Client: My target is the RNA polymerase sigma-70 factor from Xanthocytophaga, possibly just one domain: MKKVNSDAVETLFKQYHKELCRWAYTFVRDKEQAQDIVQEVFLKLWKNREELDWGEQLRSYLYKSTTHVSLNHLERFQKKRTIHQYIQQSNDFVSNDTTDRVLFNELHEKVQQAIDNLPPKCKVIYLLSRQEGLKYQQIAEQLDLSVKTVENQMGIALEKLRIALKPYLSKEFLISILLLVVSWITEKV

My starting minibinder is: SSDELDKIFSELFEKLKEKRETAEDPVEFLRVAMSLAKLYIKFLKNGKLTPEEKEKLKKIKKDIDKL

The two are predicted to dock like this:
Amino acid sequence: MKKVNSDAVETLFKQYHKELCRWAYTFVRDKEQAQDIVQEVFLKLWKNREELDWGEQLRSYLYKSTTHVSLNHLERFQKKRTIHQYIQQSNDFVSNDTTDRVLFNELHEKVQQAIDNLPPKCKVIYLLSRQEGLKYQQIAEQLDLSVKTVENQMGIALEKLRIALKPYLSKEFLISILLLVVSWITEKV
Amino acid sequence: SSDELDKIFSELFEKLKEKRETAEDPVEFLRVAMSLAKLYIKFLKNGKLTPEEKEKLKKIKKDIDKL
């Protein structure tokens, strides 16, 4: 009864589509790419539906598949990164010019930029560790890598992040944030 | 009380300052630092924190300890 298997895939699509798109978005930071990634995942699920264990590990399969497809898309994007990144980062005229949160918004954007600029494998490994809380052994299993490769990639990610964010880690910058907060209080009656 | 919150914020900023030297992940450090600073500004504006904001402060305390 192949129609029953078709209904099962459609049911899973309705159930998981939204959360898998959010998951893919954490890697690619592009709504259309995230939707394409999830569509590809479900096409693969449909193609392999007779070989799947429909039991307790299906959610894990969907997340693992989404992570792998996301990594593949990131590797393609890295070759066209300059054009795509320029388009996504072309908000030179931010409209927050009158608010009291300009510094925090800039810092949030710089942090996100630093993560987005990581090489694809570094980026995926970093996000799996920090956003999903996966241990290195779990990341290695999910990406079909050795634990040593995961450790090396994480080390590279942390070094690149440290270099990119160095101005915001300085003692002078942190003191400046604190002085700004104190000055705001003393100027307010 | 407002005096207790002042002491809590002071202690957390000192812990965060110490963690700057030892934190492995600069993104985690900066996110926690920004969260604490933003919550402190709300406290200074309002003189108090809502129950939800007090829960955020407890979470920030745990996040600092993890750095």
């Amino acid at each position: 009864m192949k129609k029953v298997n078709s209904d099962a895939v459609e049911t899973l699509f309705k159930q998981y589509h939204k959360e898998l798109c959010r998951w893919a978005y954490t890697f690619v930071r592009d709504k259309e790419q995230a939707q394409d990634i999830v569509q590809e995942v479900f096409l693969k699920l449909w193609k392999n539906r007779e070989e799947l264990d429909w039991g307790e590990q299906l959610r894990s399969y969907l997340y693992k598949s989404t992570t792998h497809v996301s990594l593949n898309h990131l590797e393609r994007f890295q070759k066209k990164r300059t054009i795509h990144q320029y388009i996504q980062q072309s908000n030179d005229f931010v409209s927050n010019d009158t608010t009291d949160r300009v510094l925090f918004n800039e810092l949030h954007e710089k942090v996100q930029q630093a993560i987005d600029n990581l090489p694809p494998k570094c980026k995926v490994i970093y996000l799996l560790s920090r956003q999903e809380g996966l241990k290195y052994q779990q990341i290695a299993e999910q990406l079909d890598l050795s634990v040593k490769t995961v450790e090396n990639q994480m080390g590279i990610a942390l070094e690149k992040l440290r270099i990119a964010l160095k101005p915001y880690l300085s003692k002078e910058f942190l003191i400046s944030i604190l002085l700004l907060v104190v000055s705001w209080i003393t100027e307010k009656v | 009380s407002s005096d207790e919150l002042d002491k809590i914020f002071s202690e957390l900023f000192e812990k965060l300052k110490e963690k700057r030297e030892t934190a492995e992940d600069p993104v985690e450090f900066l996110r926690v630092a920004m969260s604490l600073a933003k919550l402190y500004i709300k406290f200074l504006k309002n003189g108090k924190l809502t129950p939800e904001e007090k829960e955020k402060l407890k979470k920030i305390k745990k996040d600092i300890d993890k750095l």

How does it sit?

Consultant: Its second helix lies along a largely hydrophobic, helical surface, from target L161 and V111 to F104 and W184. The preceding loop meets target Y126, R130 and R162, and the first helix reaches target L174 and L178. All structures and effects here are computed, not measured.

Client: Binder P26, at the start of the second helix, rests against target L161, R162, L165 and L169. Would you keep P26N or drop it?

Consultant: Drop it; predicted binding suffers. The mutant has no reliable placement. Proline probably both starts the helix and fills a greasy hollow ill suited to an amide.

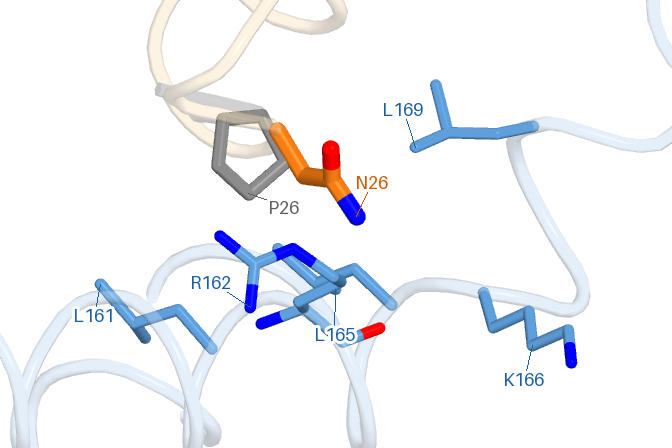
P26N beside target L161, R162, L165 and L169, with the old side chain gray, the new orange and target residues blue. These views use one predicted model apiece and draw its polar contacts as dashes; the description keeps to bonds found in a majority of the models.

Client: In the loop, D25 hydrogen-bonds to target Y126, touches L158 and forms a salt bridge with R130. Does D25S improve complementarity?

Consultant: No, modelled binding worsens, and the pose becomes uncertain. Short, neutral serine presumably cannot replace a carboxylate serving two polar partners.

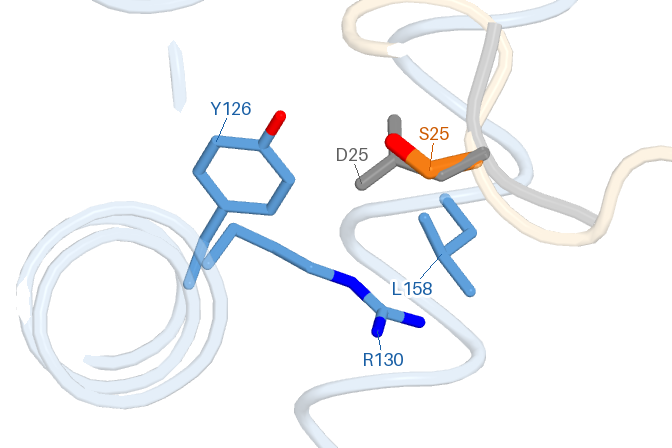
D25S with target Y126, R130 and L158.

Client: K45 leans on target W184. How does K45E affect the bound state?

Consultant: It is essentially unaltered in the prediction. Glutamate only grazes target W184 and K188, so charge seems unimportant here.

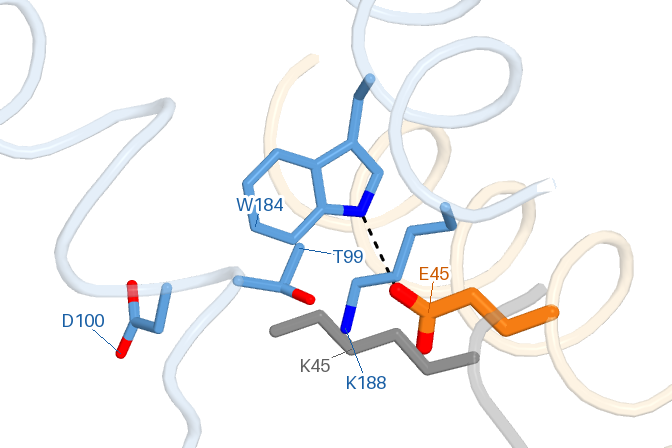
K45E with target W184 and K188.

Client: M34 contacts target F104 and L107. Is M34I a gain or a loss?

Consultant: Neither, as modelled. Isoleucine keeps both and adds target H108, while binder K45 reaches target K188. Either hydrophobic side chain appears adequate.

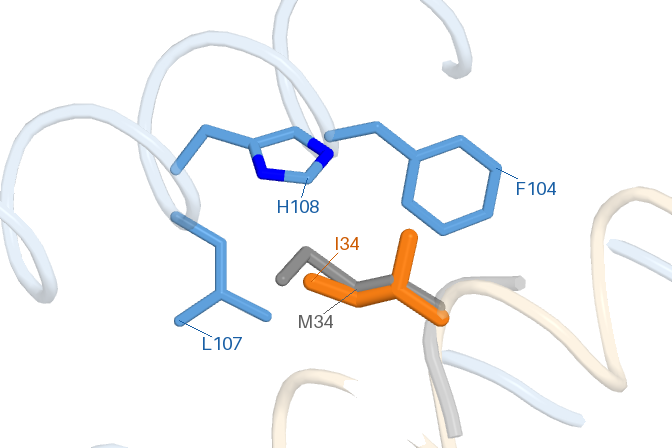
M34I with target F104, L107 and H108.

Client: I41 sits against target F104 and V181. Does I41Q weaken or strengthen the grip?

Consultant: It strengthens the predicted grip, so this mutant becomes the parent. Glutamine hydrogen-bonds to target D100 and lies against V181 and W184, while binder R20 gains packing with target L169 and S170. An amide may suit this border between greasy and charged surface.

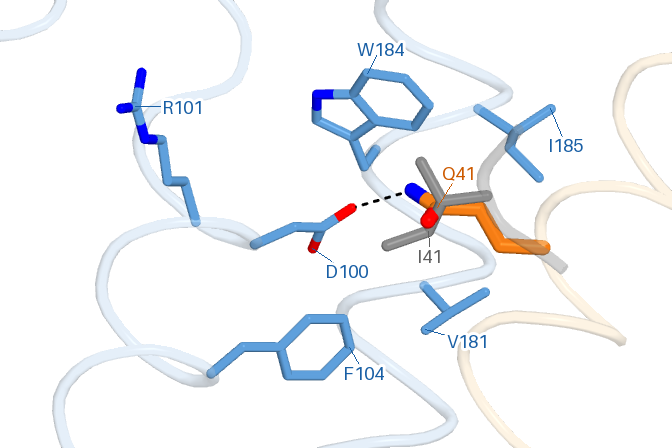
I41Q with target D100, F104, V181 and W184.

Client: In this parent, Y40 only brushes target L178. Is Y40H worth keeping?

Consultant: Predicted binding doesn't shift, so the parent stays. Histidine makes no lasting contact, and binder Q41 leaves target W184. The tyrosine probably contributes little.

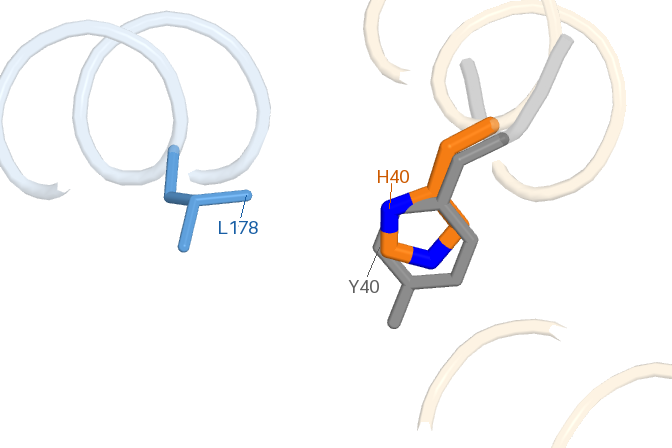
Y40H with target L178.

Client: K38 lies against target F104. Does K38R make a better fit?

Consultant: No, computed binding is unchanged. Arginine covers the same ring, as either long side chain plausibly can. Binder E28 and K45 lose contact with target R130 and W184, respectively, at no evident cost.

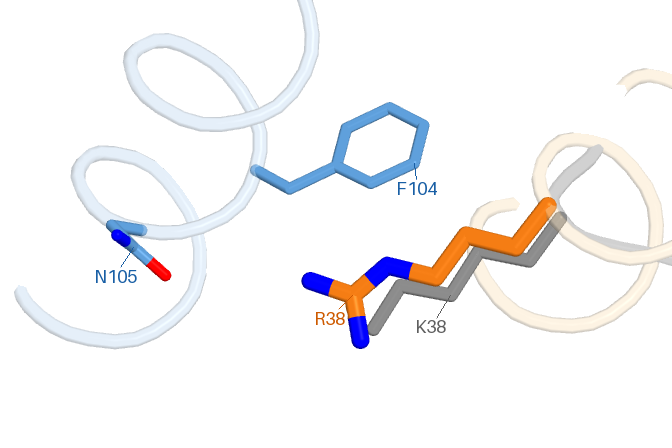
K38R with target F104 and N105.

Client: R31 skims target V111 and I115. What does R31H do to the complex?

Consultant: Its predicted stability holds. Histidine skims only V111, suggesting a peripheral position. Binder E24 loses its backbone hydrogen bond to target R162, and binder K45 leaves target W184.

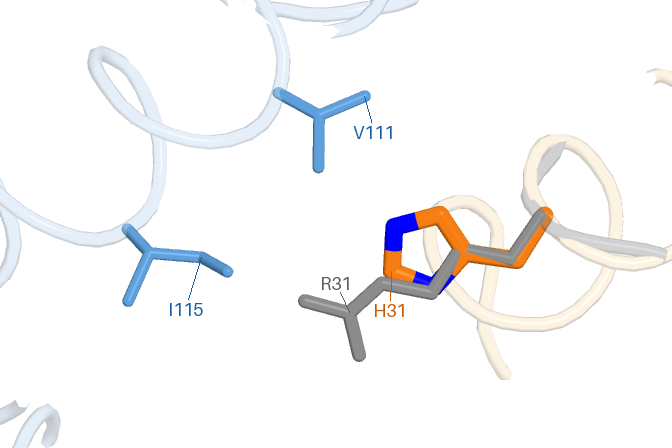
R31H with target V111 and I115.

Client: F29 nestles against target L169 and L174. Would F29L help or hurt binding?

Consultant: Neither, by prediction. Leucine just reaches L169, and binder E28 leaves target R130. A smaller hydrophobic residue seems sufficient.

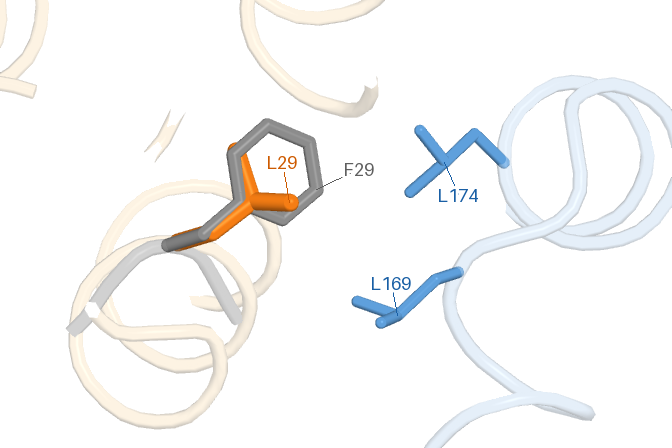
F29L with target L169 and L174.

Client: E28 rests on target R130. Does E28T loosen or tighten the hold?

Consultant: The modelled hold is much the same. Threonine hardly meets R130, so glutamate seems dispensable. Binder M34 also leaves target F104, and binder Q41 loses its hydrogen bond to target D100, which cautions against crediting that bond alone.

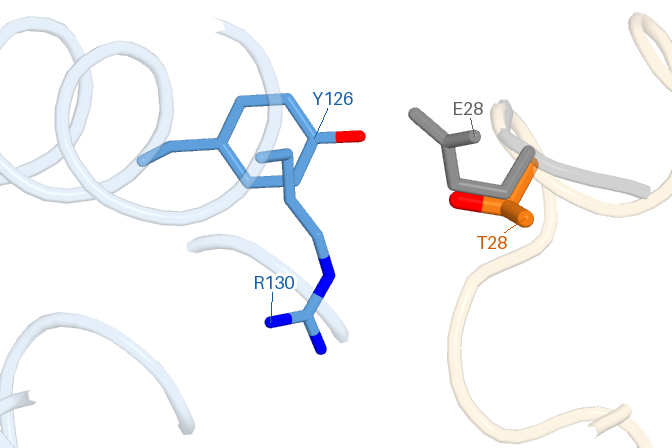
E28T with target Y126 and R130.

Client: The parent's Q41 has that hydrogen bond and touches target V181 and W184. Keep Q41L or drop it?

Consultant: Drop it; predicted binding suffers badly. Leucine presses against target D100 and V181, and binder R20 loses its packing with target L169 and S170. Both isoleucine and leucine trail glutamine, perhaps because neither offers a polar group to the nearby carboxylate.

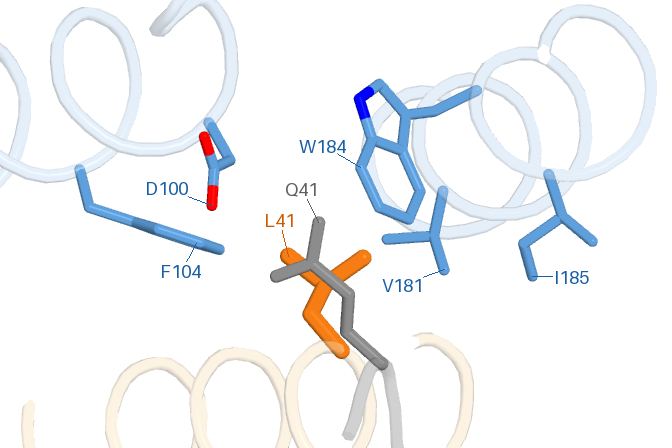
Q41L with target D100, V181 and W184.

Client: In the first helix, F13 meets target L178. Does F13W improve complementarity?

Consultant: Yes, predicted binding improves, making this the parent. Tryptophan still meets L178, while binder E28 leaves target R130. The broader ring may cover the leucine better, though no new contact explains the gain.

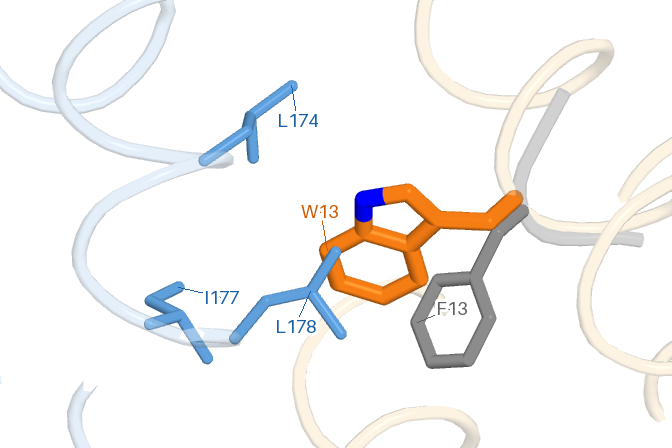
F13W with target L174, I177 and L178.

Client: K17 grazes target L174. How would you describe the effect of K17Y on the bound state?

Consultant: Essentially none is predicted, so lysine stays. Tyrosine settles against target K171 and L174, but binder R20 loses target K171, possibly an even trade.

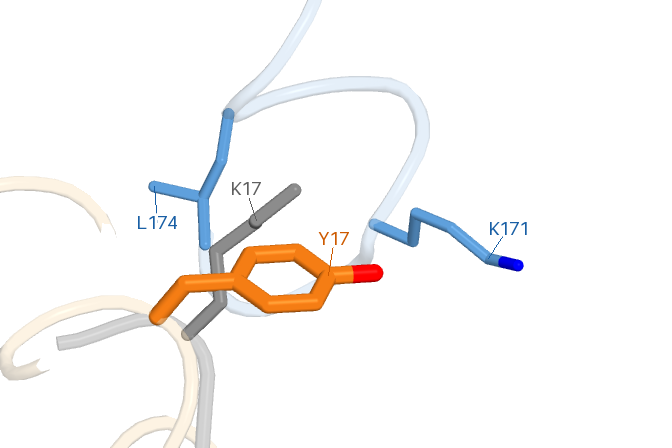
K17Y with target K171 and L174.

Client: R20 lies along target K171 and L174. Gain or loss for R20V?

Consultant: A predicted gain, and the new parent. Valine keeps both and adds target L169 and S170. Binder K17 settles onto target L174, though binder F29 leaves target L169. A compact, neutral side chain probably fits this loop better and removes a positive charge near target K171.

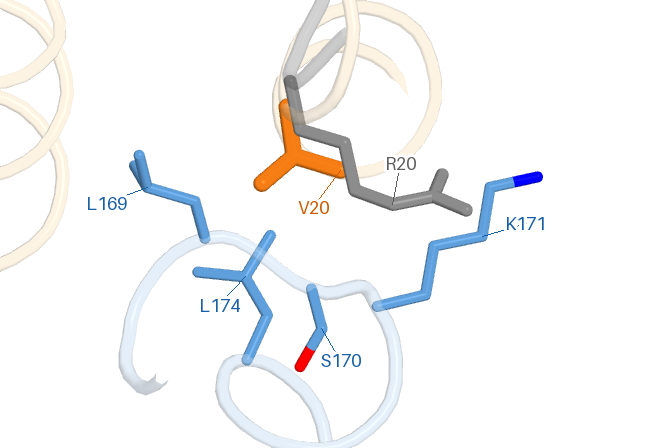
R20V with target L169, S170, K171 and L174.

Client: F29 now rests only on target L174. Does F29K weaken or strengthen the grip?

Consultant: It greatly weakens the modelled grip. Lysine finds no steady partner, and binder A23 loses its backbone hydrogen bond to target R162, although binder V27 gains target Y126. Since leucine is tolerated, the likely problem is putting charge at a hydrophobic position.

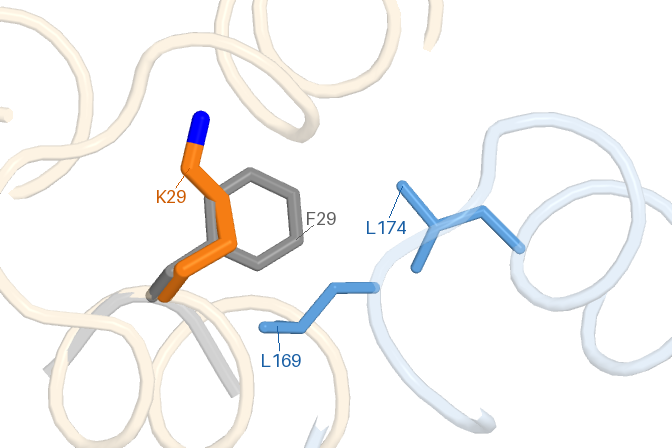
F29K with target L169 and L174.

Client: L16 is in faint contact with target L174. Would you keep L16V?

Consultant: Either way; expected binding doesn't shift, so the parent stands. Valine engages L174, and binder F29 and M34 gain target L169 and I177, respectively, while binder V20 loses target K171. The added packing brings no evident benefit.

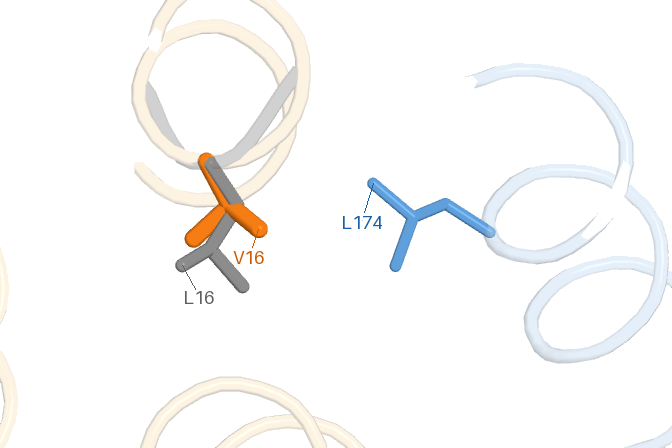
L16V with target L174.

Client: Which design comes out best?

Consultant: F13W+R20V+I41Q, with a confidently modelled interface and far better predicted binding than the start: SSDELDKIFSELWEKLKEKVETAEDPVEFLRVAMSLAKLYQKFLKNGKLTPEEKEKLKKIKKDIDKL

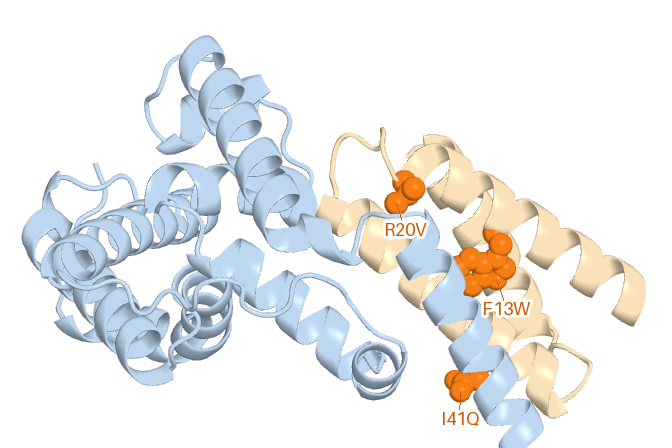
The final complex, target pale blue and binder pale orange, with side chains differing from the start as orange spheres.

Client: What does this target want from a binder?

Consultant: The predictions favor binder D25 facing target Y126 and R130, with P26 beside it against target L161 and L169. Binder V27 and L30 continue the hydrophobic core toward target V111, though neither is varied here. On the binder's first helix, they favor a large aromatic at 13, over target L178, and a compact nonpolar residue at 20, against the target's L169–S170 loop. Binder position 29 needs a hydrophobic side chain. At binder position 41, glutamine is preferred, although the final model shows it against target V181 without the D100 hydrogen bond.

Binder positions 16, 17, 28, 31, 34, 38, 40 and 45 each accept the one replacement tried, with no predicted benefit. The predictions argue against serine at 25, asparagine at 26 and, above all, lysine at 29 or leucine at 41.